# Reshaping a minibinder against a DUF7718 protein

A phenylalanine projects from a β-strand of the target, a DUF7718 domain-containing protein from Chloroflexota, offering a nonpolar ring beside backbone groups that can pair with another strand. The starting design, a 76-residue minibinder, lays its first strand along that backbone and its first helix over the ring.

Target sequence: MTEREFLIYLDPETRLCRYRHYHVSDGKEITEFRIQLEVLVKGEWYAVVRYDTAHGTPHRDILHPNGEQTKDWFEGYSVADVLTIGQSDIMENWPSYRDRFIKEMKK

Starting binder: MVEFEVDYKFKDEKRLTLSLYLRPRRLTKKELEEALDVVKDILGMRFPDFEIADYSEYYDEDGDAYIIEYTVRKKR

Computed backbone of the complex, before any changes:
Amino acid sequence: MTEREFLIYLDPETRLCRYRHYHVSDGKEITEFRIQLEVLVKGEWYAVVRYDTAHGTPHRDILHPNGEQTKDWFEGYSVADVLTIGQSDIMENWPSYRDRFIKEMKK
Amino acid sequence: MVEFEVDYKFKDEKRLTLSLYLRPRRLTKKELEEALDVVKDILGMRFPDFEIADYSEYYDEDGDAYIIEYTVRKKR
């Protein structure tokens, strides 16, 4: 059983947005993960969207500055499939997720 | 377990450098192997058309960190 954890900046010139990655593997397949987009606002890092395997079923959390969150469950999907979906979503859409979160903070 | 902080910089459309930061730790063979695994994960996730071309490492005294640098190039 191995664990892997890293982060990578998505905007290297400014370092205001990063992808954080955690997973557990049994040597053959990933059994648990948590990945998330984080944004730096006024000196504090906020999670904006998260995909993880907590609660037994993979799901996505959309996080808001007011503390509210929306959960979308991936019933019937394998752990590996949701990890791929989540990575693709974050890599493709992080600017939109960032802009939404920042706009909500200004309200 | 070691958490790598990773940054990247494009040199051009076909080449980029991945820099992995390891805060005030001795750079060991195990950590080099873990760094390679992290690089492979990042390439598969974000730069699937790129492959590893070169590697270097050094200690950054100003940042008090070991830096592992991978040069990756676009596949033919």

All structures and binding outcomes described here are computational predictions, not measurements. Each variant changes the binder and is compared with the template, the best design so far.

## 1. Glu5Asp

Binder Glu5, in the first strand, rests against target Leu7 and Tyr9 and hydrogen-bonds to the tyrosine. Shortening it to aspartate is predicted to be strongly deleterious. No reliable binding pose emerges. Since the charge is unchanged, the extra reach of glutamate probably matters.

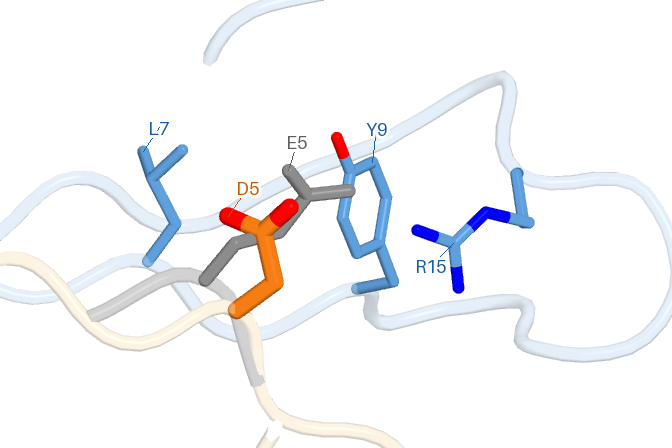
Glu5Asp, with the old side chain in gray, the new one in orange, and target Leu7, Tyr9 and Arg15 in blue. In every panel, a dashed line is a polar contact in that particular model; only those that persist from model to model count as bonds in the text.

## 2. Glu5Val, Val6Leu and Asp37Ser

Besides Glu5, this variant replaces binder Val6, which pairs with the backbone of target Leu7 and Tyr9 and touches Ile8, and binder Asp37, which forms a salt bridge from the helix to target Arg4. The combination is predicted to be strongly deleterious, and the binder cannot be placed with confidence. Lost polar contacts or crowding by leucine could be responsible.

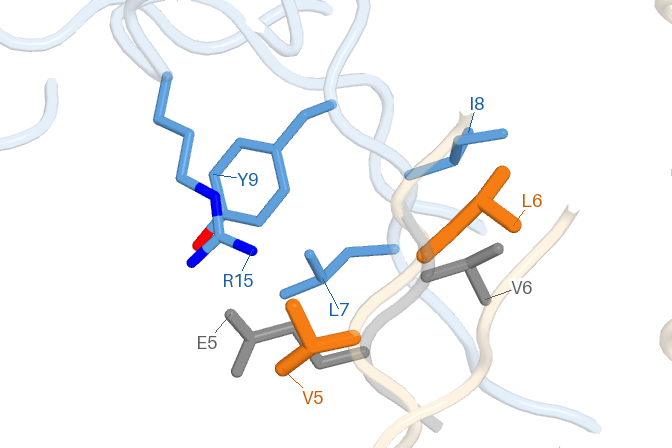
Glu5Val and Val6Leu laid onto the template's pose, beside target Leu7, Ile8, Tyr9 and Arg15.

## 3. Met1Asn, Tyr8Ile and Arg46Met

Binder Met1 lies against target Glu3, Glu5 and Tyr22. Binder Tyr8 and Arg46 both hydrogen-bond to the backbone of target Leu10, the former also touching Ile8 and Pro12, the latter Leu10 and Met91. Replacing all three is predicted to be deleterious.

Asn1 only grazes the target, the new isoleucine keeps just target Ile8, and Met46 just Met91. Neither nonpolar side chain can hydrogen-bond to Leu10, which may loosen that end of the interface. Binder Glu5 also loses its bond to target Tyr9.

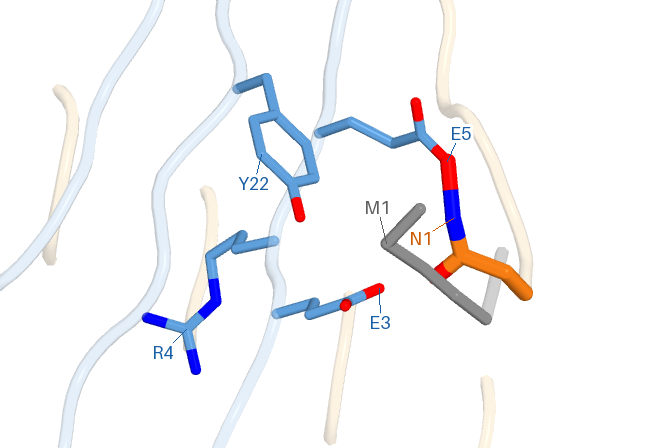
Met1Asn beside target Glu3, Arg4, Glu5 and Tyr22.

## 4. Asp7Phe

Asp7, on the binder's first strand, forms a salt bridge with target Arg15. Phenylalanine in its place is predicted to be beneficial. The ring settles against target Tyr9 and Arg15. Aromatic rings associate well with other rings and with arginine's flat charged group, and this packing plausibly outweighs the salt bridge. Phe7 enters the template.

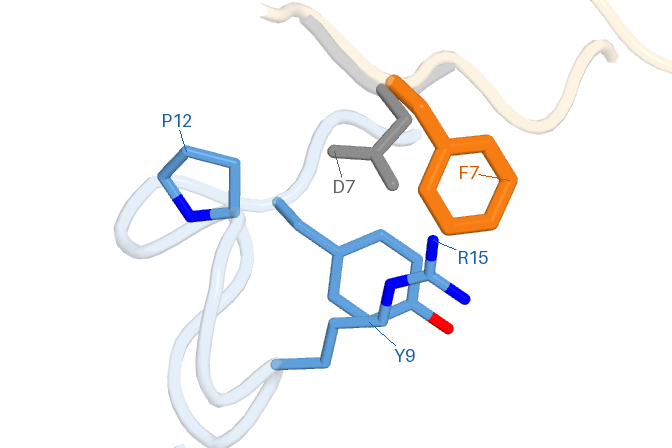
Asp7Phe beside target Tyr9, Pro12 and Arg15.

## 5. Glu3Ser, Glu5Asp and Tyr8Asp

Binder Glu3, in the opening loop, forms a salt bridge with target Arg20 but sits near the like charge of target Glu5. Binder Glu5 and Tyr8 cover the target from Leu7 to Pro12. Together the changes are predicted to be strongly deleterious, leaving no dependable pose. Glu5Asp did as much alone, so little can be learned about its companions.

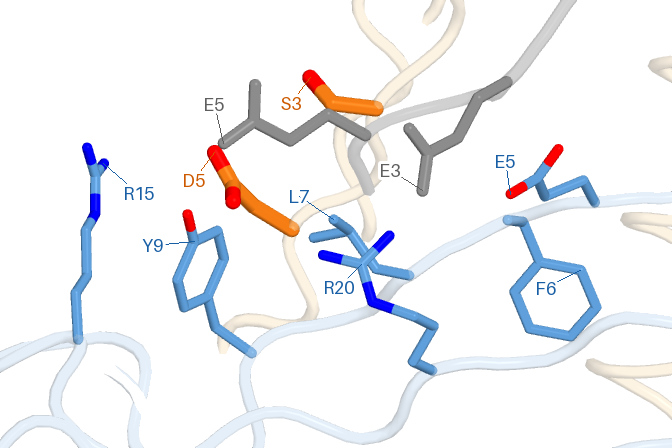
Glu3Ser and Glu5Asp laid onto the template's pose, near target Glu5, Leu7, Tyr9 and Arg20.

## 6. Met45Ile

From the binder's helix, Met45 reaches target Tyr19, Gln87 and Met91. The change to isoleucine is predicted to be deleterious. Gln87 and Met91, on a target helix, stay in contact while Tyr19 drops away, suggesting that the shorter, branched side chain fills the space less well in this template.

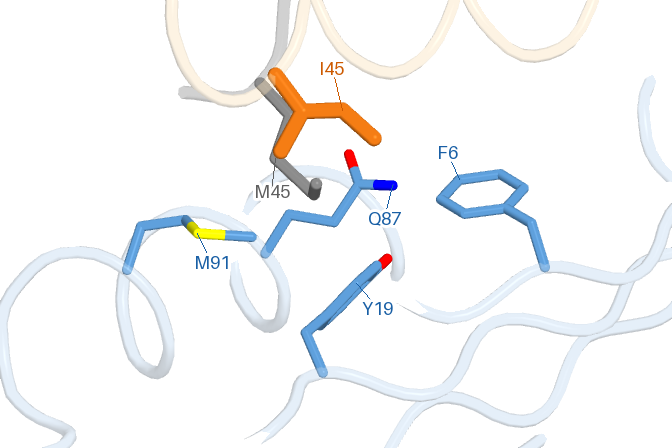
Met45Ile among target Phe6, Tyr19, Gln87 and Met91.

## 7. Phe7Tyr, Tyr8His and Arg46Leu

Binder Phe7 leans on target Tyr9 and Arg15, while binder Tyr8 and Arg46 hold the backbone of target Leu10. This variant is predicted to be deleterious. Tyr7 keeps the same partners, His8 touches only target Pro12, and Leu46 meets target Ile8 and Met91. Losing the bonds to Leu10 is again a plausible cause, though no change is isolated.

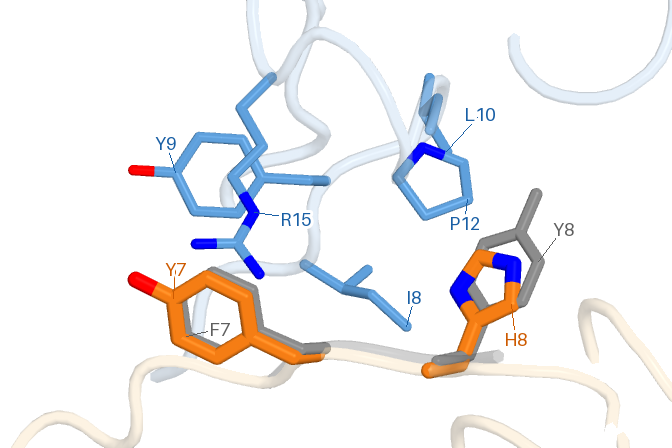
Tyr8His and Phe7Tyr beside target Ile8, Tyr9, Leu10, Pro12 and Arg15.

## 8. Ile42Val and Tyr59Phe

Ile42, in the binder's helix, sits against target Phe6 and Ile8, whereas Tyr59, in its third strand, has no consistent target contact. The pair is predicted to be deleterious. Val42 reaches only Phe6, and binder Met1 leaves target Glu5. Trimming a carbon from position 42 may open a gap over Ile8.

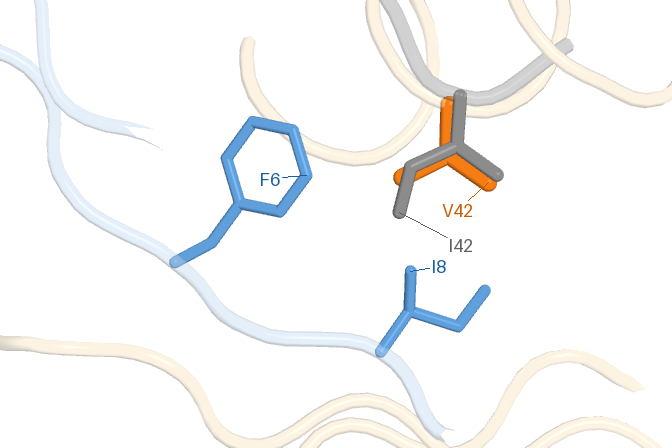
Ile42Val beside target Phe6 and Ile8.

## 9. Val2His, Phe4Leu and Glu5Val

Binder Val2 brushes target Glu5, binder Phe4 pairs with the backbone of target Glu5 and Leu7, and binder Glu5 contacts target Leu7 and Tyr9. The effect of changing all three is predicted to be strongly deleterious.

His2 remains peripheral. Leu4 touches target Phe6 but pairs only with Leu7, and Val5 meets Tyr9 without a hydrogen bond. Binder Val6 also loses its backbone bond to Tyr9, so the strand pairing appears to fray at both ends.

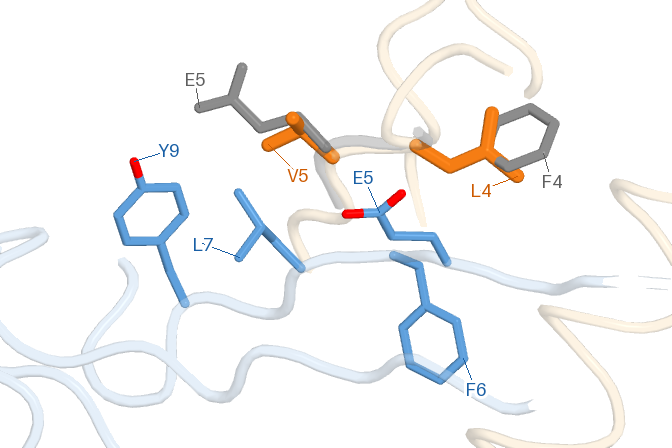
Phe4Leu and Glu5Val beside target Glu5, Phe6, Leu7 and Tyr9.

## 10. Ile42Val

Binder Ile42, which spans target Phe6 and Ile8, now changes alone. Valine is predicted to be deleterious. Contact with Ile8 again disappears, supporting the idea that thinner packing here can explain variant 8 without Tyr59Phe.

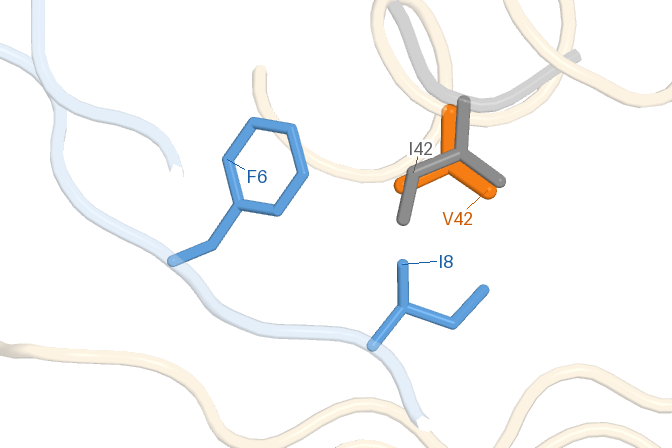
Ile42Val with target Phe6 and Ile8.

## 11. Glu3Asn, Phe7Leu and Tyr8Arg

Binder Glu3 lies by target Glu5 and Arg20, Phe7 by target Tyr9 and Arg15, and Tyr8 by target Ile8, Leu10 and Pro12. These changes are predicted to be strongly deleterious. With no trustworthy pose, any reason is tentative: both rings are gone, and the new arginine could be repelled by target Arg15.

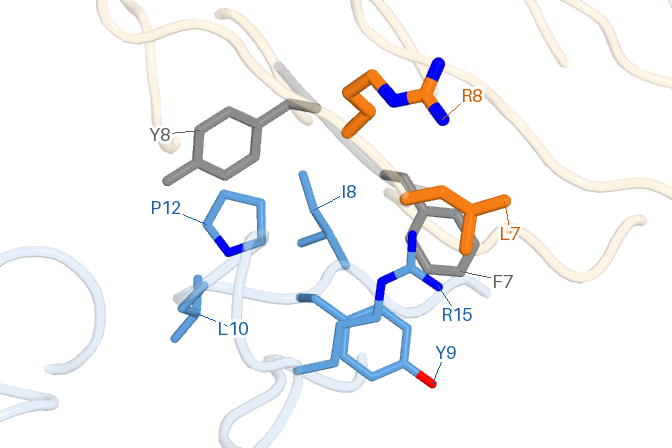
Tyr8Arg and Phe7Leu laid onto the template's pose, near target Ile8, Tyr9, Leu10, Pro12 and Arg15.

## 12. Glu34Asp and Met45Ile

Both changes fall in the binder's helix, where Glu34 has no lasting target contact and Met45 touches target Tyr19, Gln87 and Met91. The result is predicted to be deleterious. Ile45 misses Tyr19, as it did alone, which probably accounts for the decline.

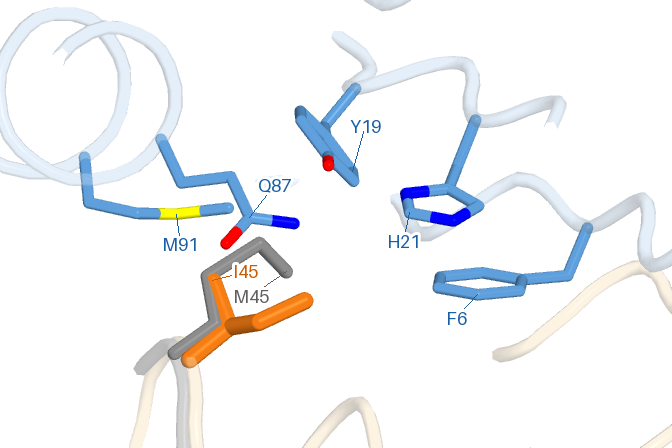
Met45Ile among target Phe6, Tyr19, His21, Gln87 and Met91.

## 13. Glu34Asp

Binder Glu34, outside the interface, is shortened on its own. The change is predicted to be neutral, and the template stays as it is. Asp34 likewise finds no steady partner, and binder Met1 loses contact with target Glu3 at no evident cost. This points to Met45Ile as the liability in variant 12.

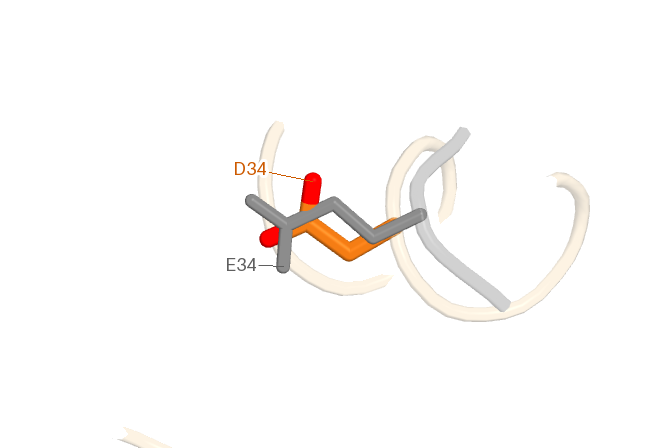
Glu34Asp, with no target residue near enough to draw.

## 14. Gly44Asp and Met45Ile

Binder Gly44 makes no regular contact with the target, while its helix neighbor Met45 meets target Tyr19, Gln87 and Met91. Changing both is predicted to be deleterious. Asp44 gains no partner and Ile45 again falls short of Tyr19, so the same packing defect seems to persist.

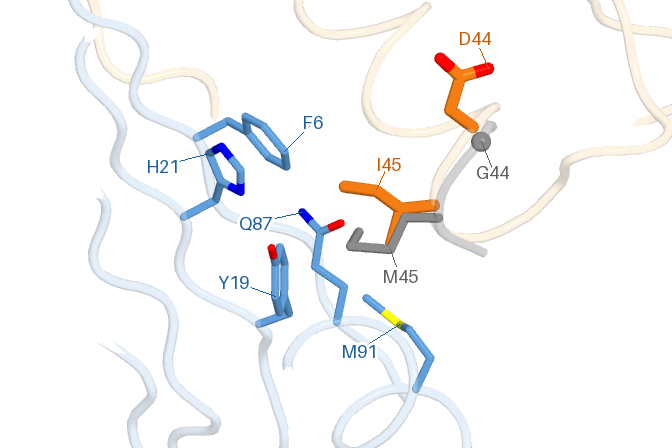
Met45Ile and Gly44Asp with target Phe6, Tyr19, His21, Gln87 and Met91.

## 15. Tyr8Pro

Binder Tyr8 covers target Ile8, Leu10 and Pro12 and hydrogen-bonds to the Leu10 backbone. Proline here is predicted to be strongly deleterious. It touches only Ile8, and this template apparently cannot make up for the lost hold on the target's loop.

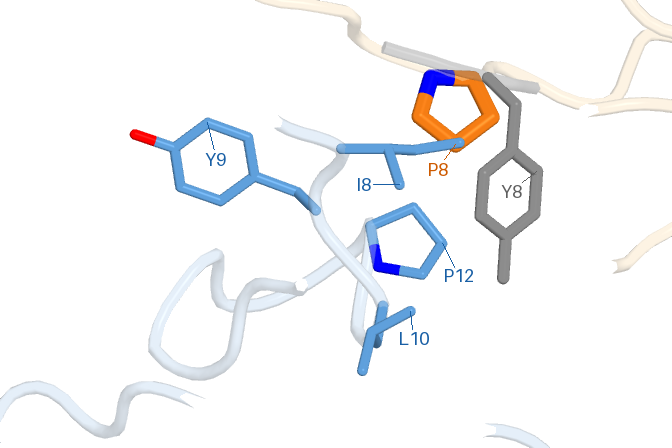
Tyr8Pro beside target Ile8, Tyr9, Leu10 and Pro12.

## 16. Glu3Val, Ile42Val and Met45Ile

Binder Glu3 sits by target Glu5 and Arg20, Ile42 on target Phe6 and Ile8, and Met45 against target Tyr19, Gln87 and Met91. The trio is predicted to be beneficial, and all three changes join the template.

Val3 rests on target Glu5 without charge repulsion. Val42 now reaches both Phe6 and Ile8, and Ile45 adds Phe6 to methionine's partners. Meanwhile binder Val6 and Tyr8 leave target Ile8, and binder Phe4 loses its backbone bond to target Glu5.

Each helix change was unfavorable alone, so context matters. Relieving the repulsion, shortening both helix side chains together, or both may let the binder seat differently.

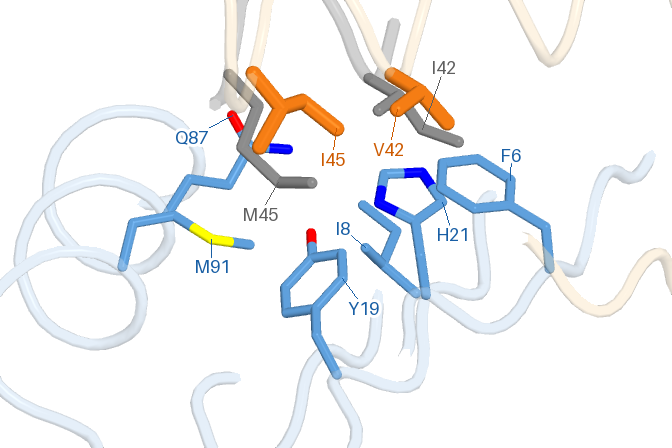
Met45Ile and Ile42Val among target Phe6, Ile8, Tyr19, His21, Gln87 and Met91.

## 17. Tyr8Pro and Glu34Asp

Binder Tyr8 now touches target Leu10 and Pro12 and bonds to the Leu10 backbone, while binder Glu34 remains off the interface. The pair is predicted to be beneficial, and both changes are carried forward.

Pro8 restores contact with target Ile8, and binder Arg46 regains its packing and hydrogen bond at target Leu10. Proline may suit this template because it covers a patch that tyrosine had vacated while arginine holds the loop. The earlier neutrality of Glu34Asp fits that reading, but neither change is tested alone here.

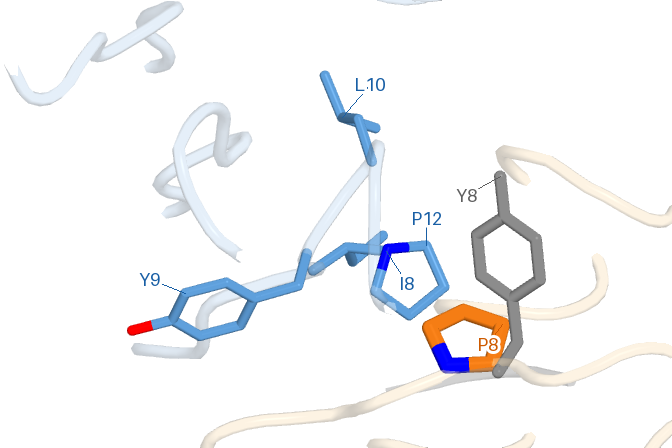
Tyr8Pro with target Ile8, Tyr9, Leu10 and Pro12.

## 18. Val2Ile

Val2, in the binder's opening loop, only skims target Glu5. Isoleucine is predicted to be beneficial and is kept. It makes the same glancing contact, so the contacts do not explain the gain.

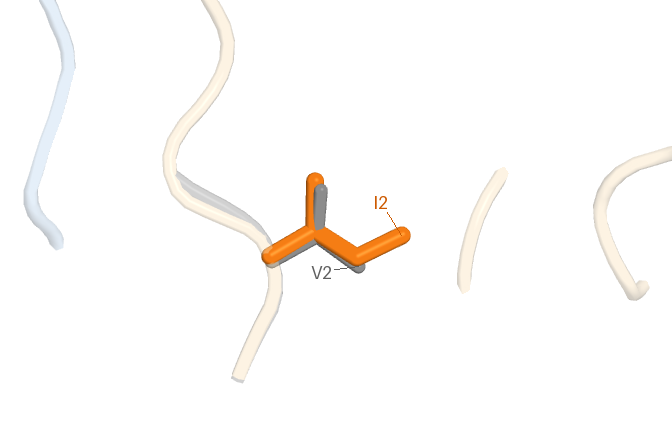
Val2Ile, with no target residue near enough to draw.

## What this target wants from a binder

Variant 18 is the best design overall, with a confidently modelled interface and far better predicted binding than the start. It carries Val2Ile, Glu3Val, Asp7Phe, Tyr8Pro, Glu34Asp, Ile42Val and Met45Ile.

Final binder: MIVFEVFPKFKDEKRLTLSLYLRPRRLTKKELEDALDVVKDVLGIRFPDFEIADYSEYYDEDGDAYIIEYTVRKKR

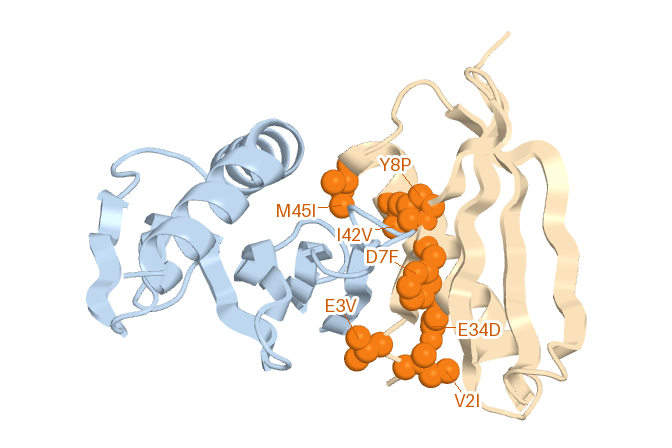
The final complex, with the target in pale blue, the binder in pale orange, and side chains that differ from the start as orange spheres.

The predictions favor a binder strand whose positions 4 and 6 pair with the backbone of target Leu7 and Tyr9. Along it, they favor glutamate at 5, long enough to hydrogen-bond to Tyr9, and phenylalanine at 7, against target Tyr9 and Arg15. Every variant that replaces binder Glu5 fares much worse.

On the helix, the favored design keeps acidic residues at 37 and 41 beside target Arg4. Nonpolar side chains at 38, 42 and 45 surround target Phe6 and extend to Ile8 and Met91, while arginine at 46 bonds to the backbone of target Tyr9 and Leu10.

The predictions argue against fraying the strand pairing, giving up both hydrogen-bonding side chains at 8 and 46, or shortening 42 or 45 in isolation. Val42 and Ile45 are favored together with an uncharged valine at 3, and Pro8 only once those are in place, so a change rejected on one template can deserve another test on the next.